# Side-chain requirements at a nanobody interface with HK97-gp10

The target is the bacteriophage tail component HK97-gp10: MTDCAKVFETALAAGNAALEAAKPTPMTVVGGGERYFVSEGACGFAWVAFKGNTKFGRWAKKVGVARAAYPTGMQYWVSQGGQSVDRKEAFARAFAAVLNSNGIEAYANYRMD

The starting nanobody, numbered sequentially like the target, is: QVQLQESGGGSVQAGGSLRLSCVASGSLNDNYFIDWYRQAPGKQRELVAGINSNDIERYGDFVKGRFTISRDNAKNTVYLQMDSLKPEDTAVYYCAARVYSWTLPNKTYWGHGTQVTVSS

Folding the sequences together gives this model.
């Protein structure tokens, strides 16, 4: 297993552990005349951003685990955690922490629906 | 830079009402939430309510329909109407602006807080 592949697998493991440990905040959402309860918290997206012109970035692009971002960089989009942004953000933060601890500059980001 | 100023806190007996205001100044983009959080002594800060740039409202489960968030774009102000107040609502209430970006880290700006005290 390459150094990049080993780091990626470690980041996935950390992300999954954080996702499973997360405790989303239940909430009520009101919009468009509708009111509904979301037990797993708000819906949304999360991703991990990192540079594309690094060893890890080129590896991730080559093997297809991340997508190119506009205008530059790479993004790993969190498919885990169903629709819960709280779980997805927990995954993304732990994933990014592993990358950073291995010298790969990365940050977790999220957006609610 | 975004600056937030809360007002409207105070003391009230259980069952009473208060209206909190949060005035935002500075530059907000088209992708933001203005939220109210609260923190009681010895507890973690928790989301009370939020409203985004498209008037989507959200409420923490403990609110149970007692609070209503709204905004007045002409005044750059977000309100939290708090009705049927209970002693467990006693906390410092903070206004926060979360500004989202697809290409830069999200940024959160915090107000200084306003005290709400509910006595039995």
């Amino acid at each position: 297993m390459t150094d990049c592949a080993k780091v990626f697998e470690t980041a996935l493991a950390a992300g999954n552990a954080a996702l499973e440990a997360a405790k989303p905040t239940p909430m009520t959402v009101v919009g468009g005349g509708e009111r509904y309860f979301v037990s797993e918290g708000a819906c949304g997206f999360a991703w991990v951003a990192f540079k594309g012109n690094t060893k890890f970035g080129r590896w991730a692009k080559k093997v297809g685990v991340a997508r190119a971002a506009y205008p530059t960089g790479m993004q790993y989009w969190v498919s885990q955690g169903g629709q819960s942004v709280d779980r997805k953000e927990a995954f993304a933060r732990a994933f990014a922490a592993v990358l950073n601890s291995n010298g790969i500059e990365a940050y977790a980001n999220y957006r609610m629906d | 830079q975004v600056q937030l100023q809360e007002s409207g806190g105070g003391s009230v007996q259980a069952g009473g009402s208060l209206r909190l205001s949060c005035v935002a100044s500075g530059s907000l983009n088209d992708n933001y939430f203005i939220d109210w959080y609260r923190q009681a002594p010895g507890k973690q800060r928790e989301l009370v309510a939020g409203i985004n740039s498209n008037d989507i409202e959200r409420y923490g489960d403990f609110v149970k329909g007692r609070f209503t968030i709204s905004r007045d774009n002409a005044k750059n102000t977000v309100y939290l109407q708090m009705d049927s107040l209970k002693p467990e609502d006693t906390a410092v209430y903070y206004c926060a602006a979360r500004v989202y970006s697809w290409t830069l880290p999200n940024k959160t700006y915090w107000g200084h807080g306003t005290q709400v005290t509910v006595s039995s």

All structures and binding outcomes described here are computed rather than measured.

## The CDR3 and CDR2 surfaces

The first trial, p.Tyr100Asp + p.Asn106Gln, alters the binder's CDR3, where Tyr100 lies against target Tyr110 and Arg111, and Asn106 hydrogen-bonds to target Asn109 and the Tyr110 backbone. Our calculations indicate that the pair disfavors complex formation relative to the template, meaning the best design so far. No reliable binding geometry emerges; lost aromatic packing or an overlong amide could be responsible.

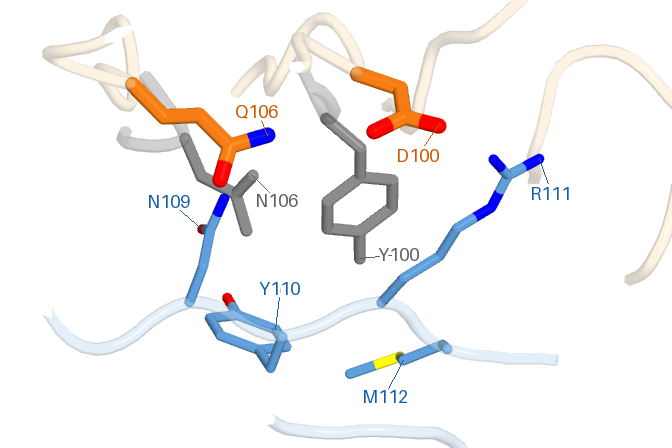
Mutations p.Tyr100Asp + p.Asn106Gln are overlaid on the template pose, with old side chains gray, new ones orange and target Asn109 to Met112 blue. Here and below, any dashes link polar atoms that lie close in one sampled model; some don't hold up in repeat predictions, and the text doesn't count them.

Mutation p.Arg58Ser shortens a CDR2 side chain that rests on target Met27 and Met112. The variant is predicted to perform worse than the template. Its placement is uncertain, plausibly because serine cannot cover the methionines as arginine's long aliphatic stem does.

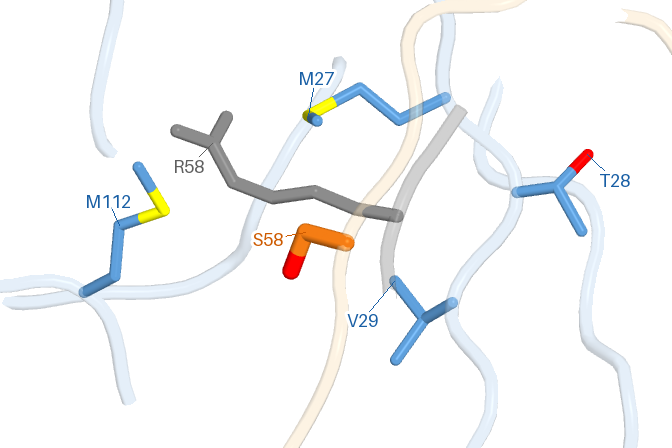
Mutation p.Arg58Ser is shown with target Met27, Thr28, Val29 and Met112.

In p.Tyr100Arg + p.Leu104Tyr, the binder exchanges the ring against target Tyr110 and Arg111, and a leucine whose backbone bonds to target Asn109. Predicted affinity falls. The new contacts are unresolved, although placing a positive charge beside target Arg111 may be costly.

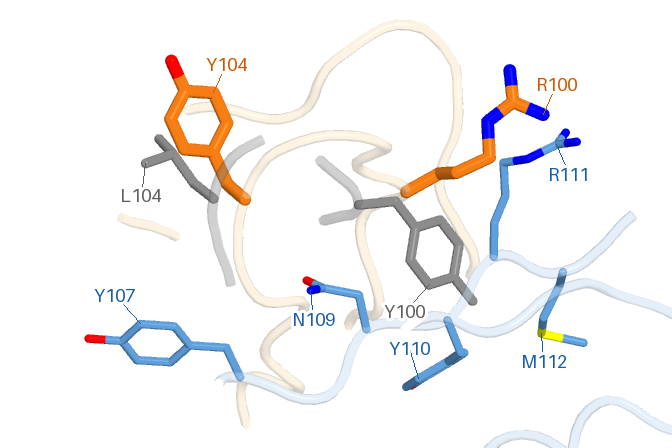
Mutations p.Tyr100Arg + p.Leu104Tyr appear with target Tyr107 and Asn109 to Met112.

The next trial is p.Glu57Leu + p.Trp102Thr + p.Pro105Trp. Binder Glu57 pairs backbone to backbone with target Val30, and Pro105 leans on target Tyr107. Binder Trp102 contacts target Trp47, Trp77 and Arg111, while its backbone bonds to target Gln75. Our calculations indicate that the combination disfavors complex formation. No dependable arrangement results, perhaps because threonine covers the target tryptophans poorly or because the loop loses proline's rigidity.

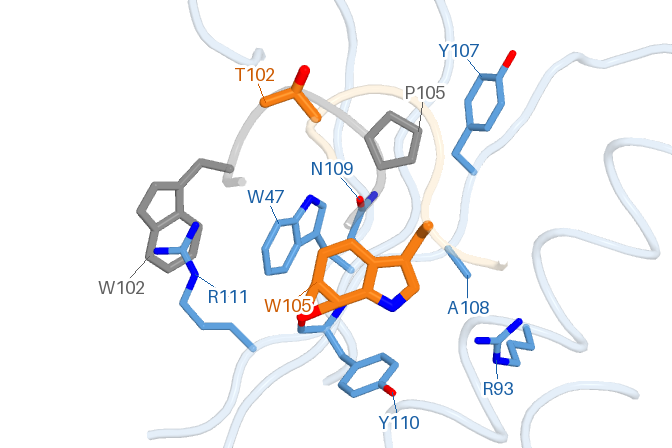
Mutations p.Trp102Thr + p.Pro105Trp appear with target Trp47, Arg93 and Tyr107 to Arg111.

With p.Glu57Ile + p.Trp102Glu, the binder's partners for target Val30 and the target tryptophans change again. This variant is expected to perform worse than the template. It cannot be positioned with confidence; a carboxylate probably suits the aromatic patch poorly, though its effect is not isolated.

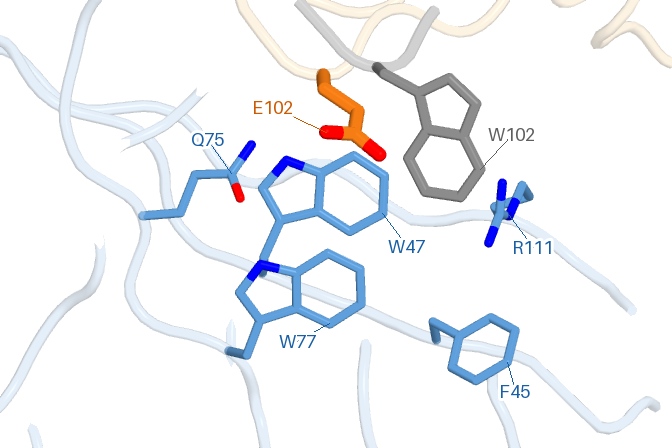
Mutation p.Trp102Glu is drawn among target Phe45, Trp47, Gln75, Trp77 and Arg111.

The combination p.Arg58Ile + p.Tyr59Lys + p.Leu104Ala replaces the arginine on the target methionines, a tyrosine that contacts target Val30 and pairs backbones with target Thr28, and the leucine bonded to target Asn109. Computed affinity falls, so the starting design remains the template. Without a trustworthy structure, lost CDR2 packing is only a possible cause.

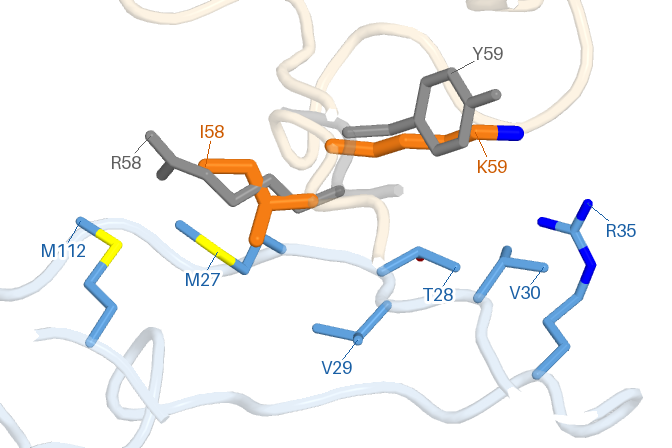
Mutations p.Arg58Ile + p.Tyr59Lys are overlaid on the template pose near target Met27 to Val30 and Met112.

## Residues facing target Met27, Val30 and Met112

In p.Phe33Arg + p.Arg58Ser + p.Leu104Lys, a CDR1 phenylalanine lying on target Met112 changes together with the arginine on both target methionines and the leucine bonded to target Asn109. Our calculations indicate that these mutations favor complex formation, and the variant becomes the template.

Binder Arg33 keeps the contact with target Met112, while Ser58 only grazes target Met27 to Val29. The Lys104 backbone bonds to target Tyr107 as well as Asn109, and binder framework residue Leu47 now meets target Met27. Since p.Arg58Ser alone is unfavorable, the accompanying mutations apparently compensate for it or change its effect.

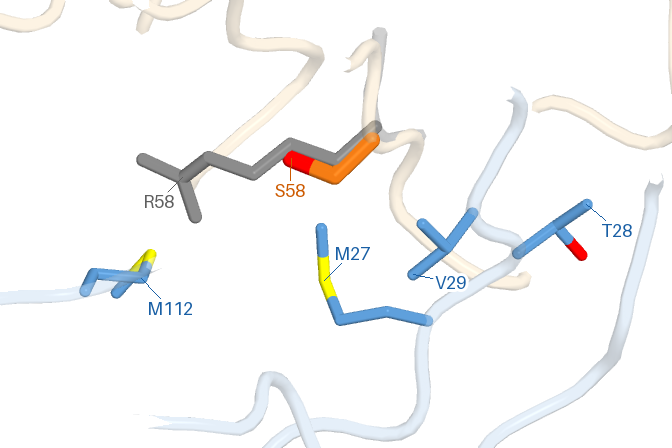
Mutation p.Arg58Ser is shown beside target Met27, Thr28, Val29 and Met112.

The following trial, p.Arg33Tyr + p.Asp55Gly + p.Ser58Arg, alters the arginine on target Met112, an aspartate that skims target Val30, and the serine near target Met27. The variant is predicted to perform on par with the template, which is retained. Binder Tyr33 and Arg98 contact target Met112, and Arg58 regains target Met27, suggesting that the methionines can be covered in comparable ways.

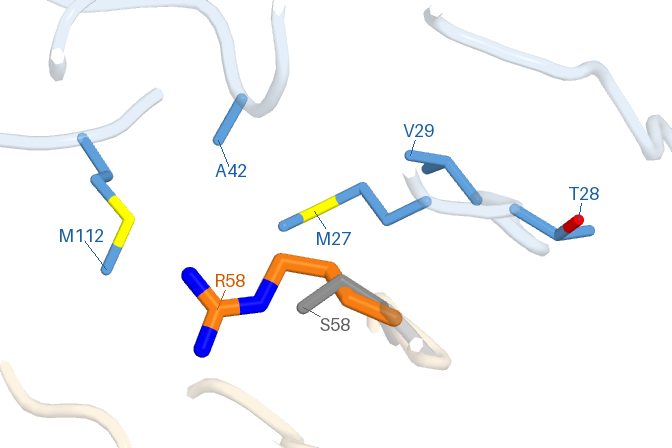
Mutation p.Ser58Arg appears with target Met27 to Val29, Ala42 and Met112.

Mutation p.Ile56Thr replaces a CDR2 residue lying against target Gly31. Modelled affinity stays about level, and the template is unchanged. Threonine only brushes target Val29 and Val30, and binder Glu57 loses its packing against the latter, so these side-chain contacts seem to contribute little.

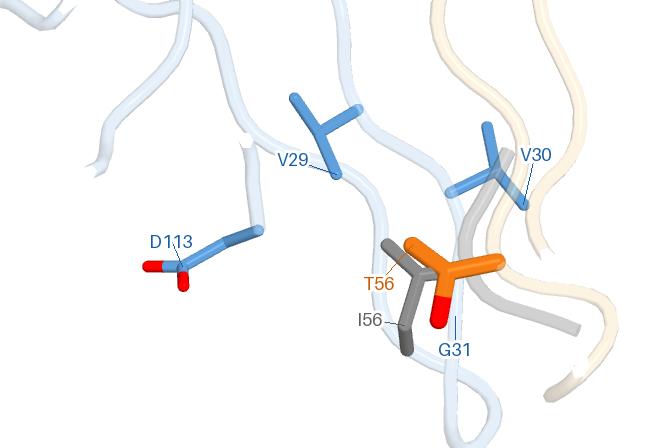
Mutation p.Ile56Thr is drawn with target Val29, Val30, Gly31 and Asp113.

## CDR3 and the target's aromatic residues

Mutation p.Tyr100Trp enlarges the binder ring that sits on target Tyr110 and Arg111. Our calculations indicate that it disfavors complex formation. Tryptophan keeps both partners and also reaches target Met112, so the contacts do not explain the decline.

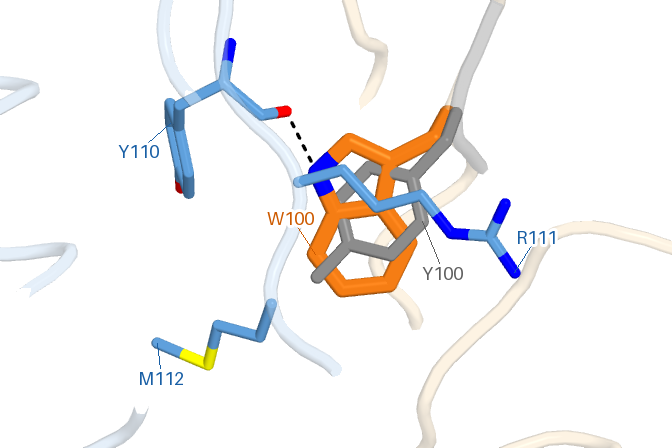
Mutation p.Tyr100Trp is shown against target Tyr110, Arg111 and Met112.

Mutation p.Trp102Leu replaces an indole that, in this template, touches target Phe45, Trp47, Trp77 and Arg111. Against the target, the variant is predicted to perform better than the template, and it is carried forward. Leucine gives up target Phe45 and Arg111 but keeps the tryptophans and the backbone bond to target Gln75. A compact hydrophobic group may fit more comfortably than the indole, while offering nonpolar surface that threonine and glutamate cannot match.

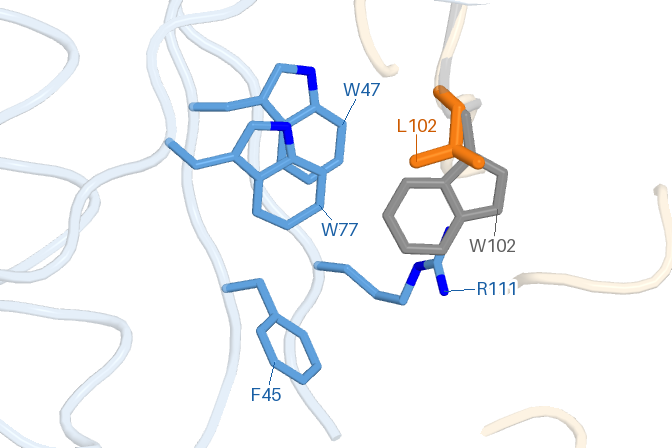
Mutation p.Trp102Leu appears among target Phe45, Trp47, Trp77 and Arg111.

In p.Tyr59Phe + p.Thr103Ser + p.Asn106Arg, the binder changes its tyrosine at target Thr28 and Val30, a threonine whose backbone bonds to target Tyr107, and the asparagine bonded to target Asn109 and Tyr110. Predicted affinity falls steeply. No credible complex is obtained. The first two mutations are conservative, making the bulky arginine the likeliest cause, though this is not tested separately.

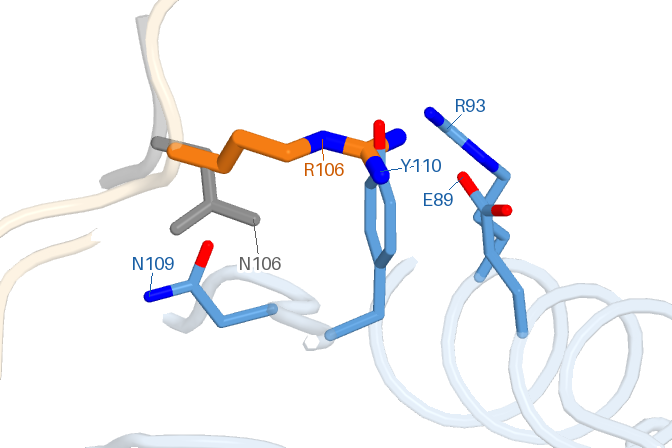
Mutation p.Asn106Arg is overlaid on the template pose with target Glu89, Arg93, Asn109 and Tyr110.

## Around target Asn109 to Asp113

The pair p.Arg33Thr + p.Tyr100Val shortens binder Arg33, which now bonds to the target Asp113 backbone besides touching Met112, and removes the ring on target Tyr110 and Arg111. Our calculations indicate that it strongly disfavors complex formation. The binding mode is unresolved; short, branched side chains probably cannot reach these partners.

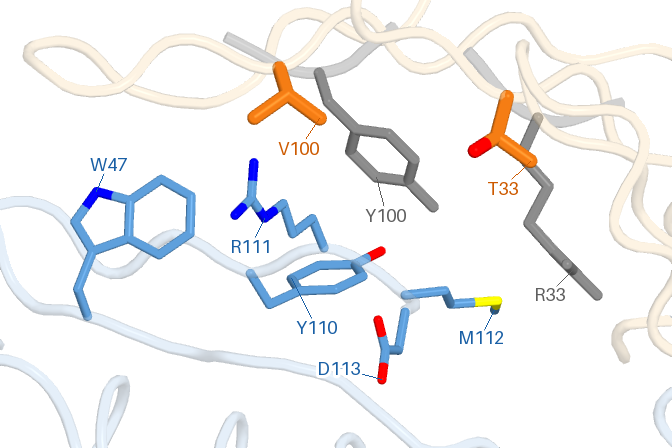
Mutations p.Arg33Thr + p.Tyr100Val appear with target Trp47 and Tyr110 to Asp113.

With p.Asp55Met + p.Tyr100Phe, the binder changes the aspartate marginally touching target Val30 and the tyrosine on target Tyr110 and Arg111. The variant is expected to perform worse than the template. Both new residues keep those contacts, but binder Arg33 loses its bond to target Asp113, and binder Asn52 no longer rests on that residue. The tyrosine hydroxyl may help organize this region, although an effect of Met55 cannot be excluded.

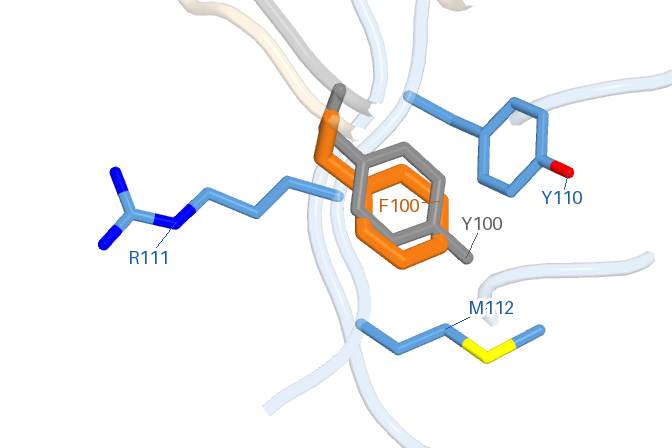
Mutation p.Tyr100Phe is drawn beside target Tyr110, Arg111 and Met112.

The pair p.Asn29Gly + p.Arg98Thr replaces a CDR1 asparagine with no persistent target contact and a CDR3 arginine that hydrogen-bonds to target Tyr110. Computed affinity rises, and both mutations enter the template. Binder Gly29 likewise lacks a stable partner, and Thr98 scarcely reaches target Tyr110, so the contacts do not account for the gain. Easier loop accommodation is possible, but neither mutation can be credited alone.

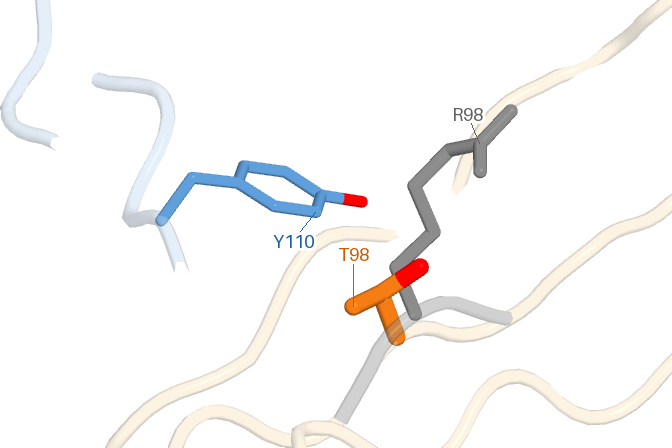
Mutation p.Arg98Thr is shown with target Tyr110.

Mutation p.Arg33Met changes only the binder residue that covers target Met112 and bonds to the Asp113 backbone. Our calculations indicate that it strongly disfavors complex formation. No reliable placement is found. Methionine retains length but lacks charge and a hydrogen-bond donor, suggesting that polar character matters here; the tyrosine tolerated earlier, alongside other mutations, also carries a donor.

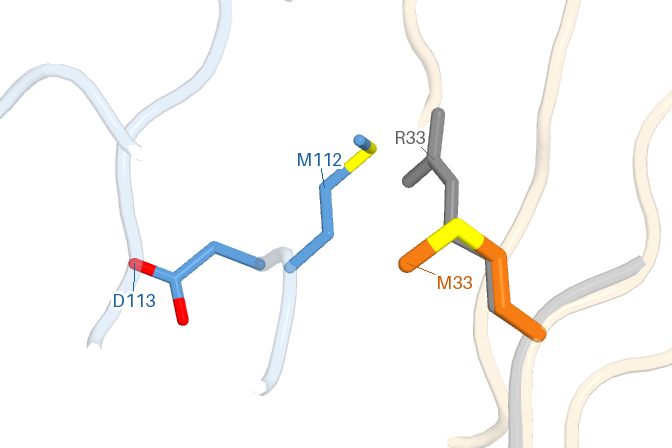
Mutation p.Arg33Met is overlaid on the template pose beside target Met112 and Asp113.

The combination p.Asn52Thr + p.Leu102Trp + p.Asn106Tyr alters, respectively, the binder's contacts with target Asp113, with target Trp47 and Trp77, and with target Asn109 and Tyr110. The variant is predicted to perform far worse than the template and is not kept. Its geometry is uncertain, but it reverses a favorable mutation and removes the Asn106 amide, and both changes may contribute.

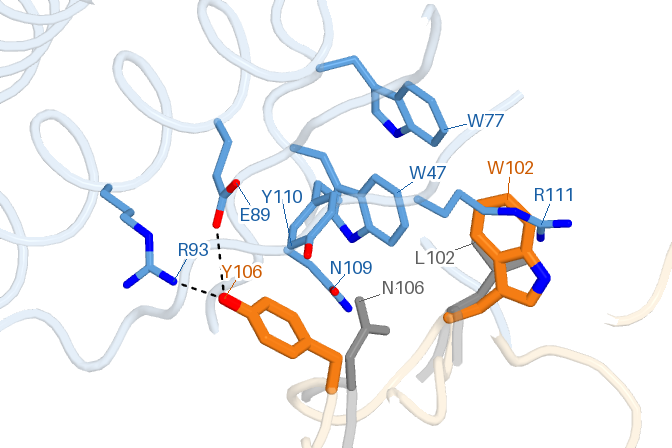
Mutations p.Leu102Trp + p.Asn106Tyr appear with target Trp47, Trp77 and Asn109 to Arg111.

## The interface as a whole

The best design carries p.Asn29Gly + p.Phe33Arg + p.Arg58Ser + p.Arg98Thr + p.Trp102Leu + p.Leu104Lys. It is predicted to perform far better than the starting nanobody, with moderate confidence in the modelled interface.

Its sequence is: QVQLQESGGGSVQAGGSLRLSCVASGSLGDNYRIDWYRQAPGKQRELVAGINSNDIESYGDFVKGRFTISRDNAKNTVYLQMDSLKPEDTAVYYCAATVYSLTKPNKTYWGHGTQVTVSS

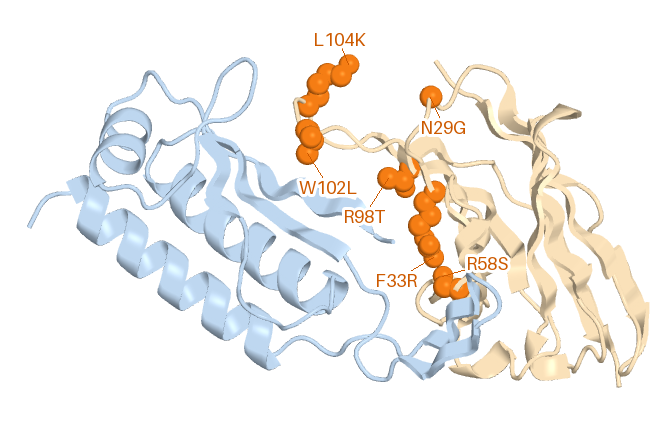
The whole final complex is shown with the target pale blue, the binder pale orange and side chains that differ from the start as orange spheres.

The predictions favor a binder that engages the target's strands through backbone hydrogen bonds: Glu57 and Tyr59 with target Val30 and Thr28, Ser101 and Lys104 with target Asn109, and Leu102 with target Gln75. Around these, binder Leu47 covers target Met27, Pro105 meets target Tyr107, and Asn31 bonds to target Arg111.

Among binder side chains, they favor leucine at 102 against target Trp47 and Trp77, and arginine at 33 spanning target Met112 and the Asp113 backbone. Tyrosine at 100 lies on target Tyr110 and Arg111 while bonding to the Met112 backbone. Asparagine at 106 appears to supply a well-placed amide, although it is only ever replaced alongside other residues.

The predictions argue against methionine at 33 and tryptophan at 100. Less directly, they discourage other replacements of Tyr100, polar residues at 102 and larger residues at 106. Serine at 58 is favored only in combination, so a mutation's value should be judged within the template that carries it.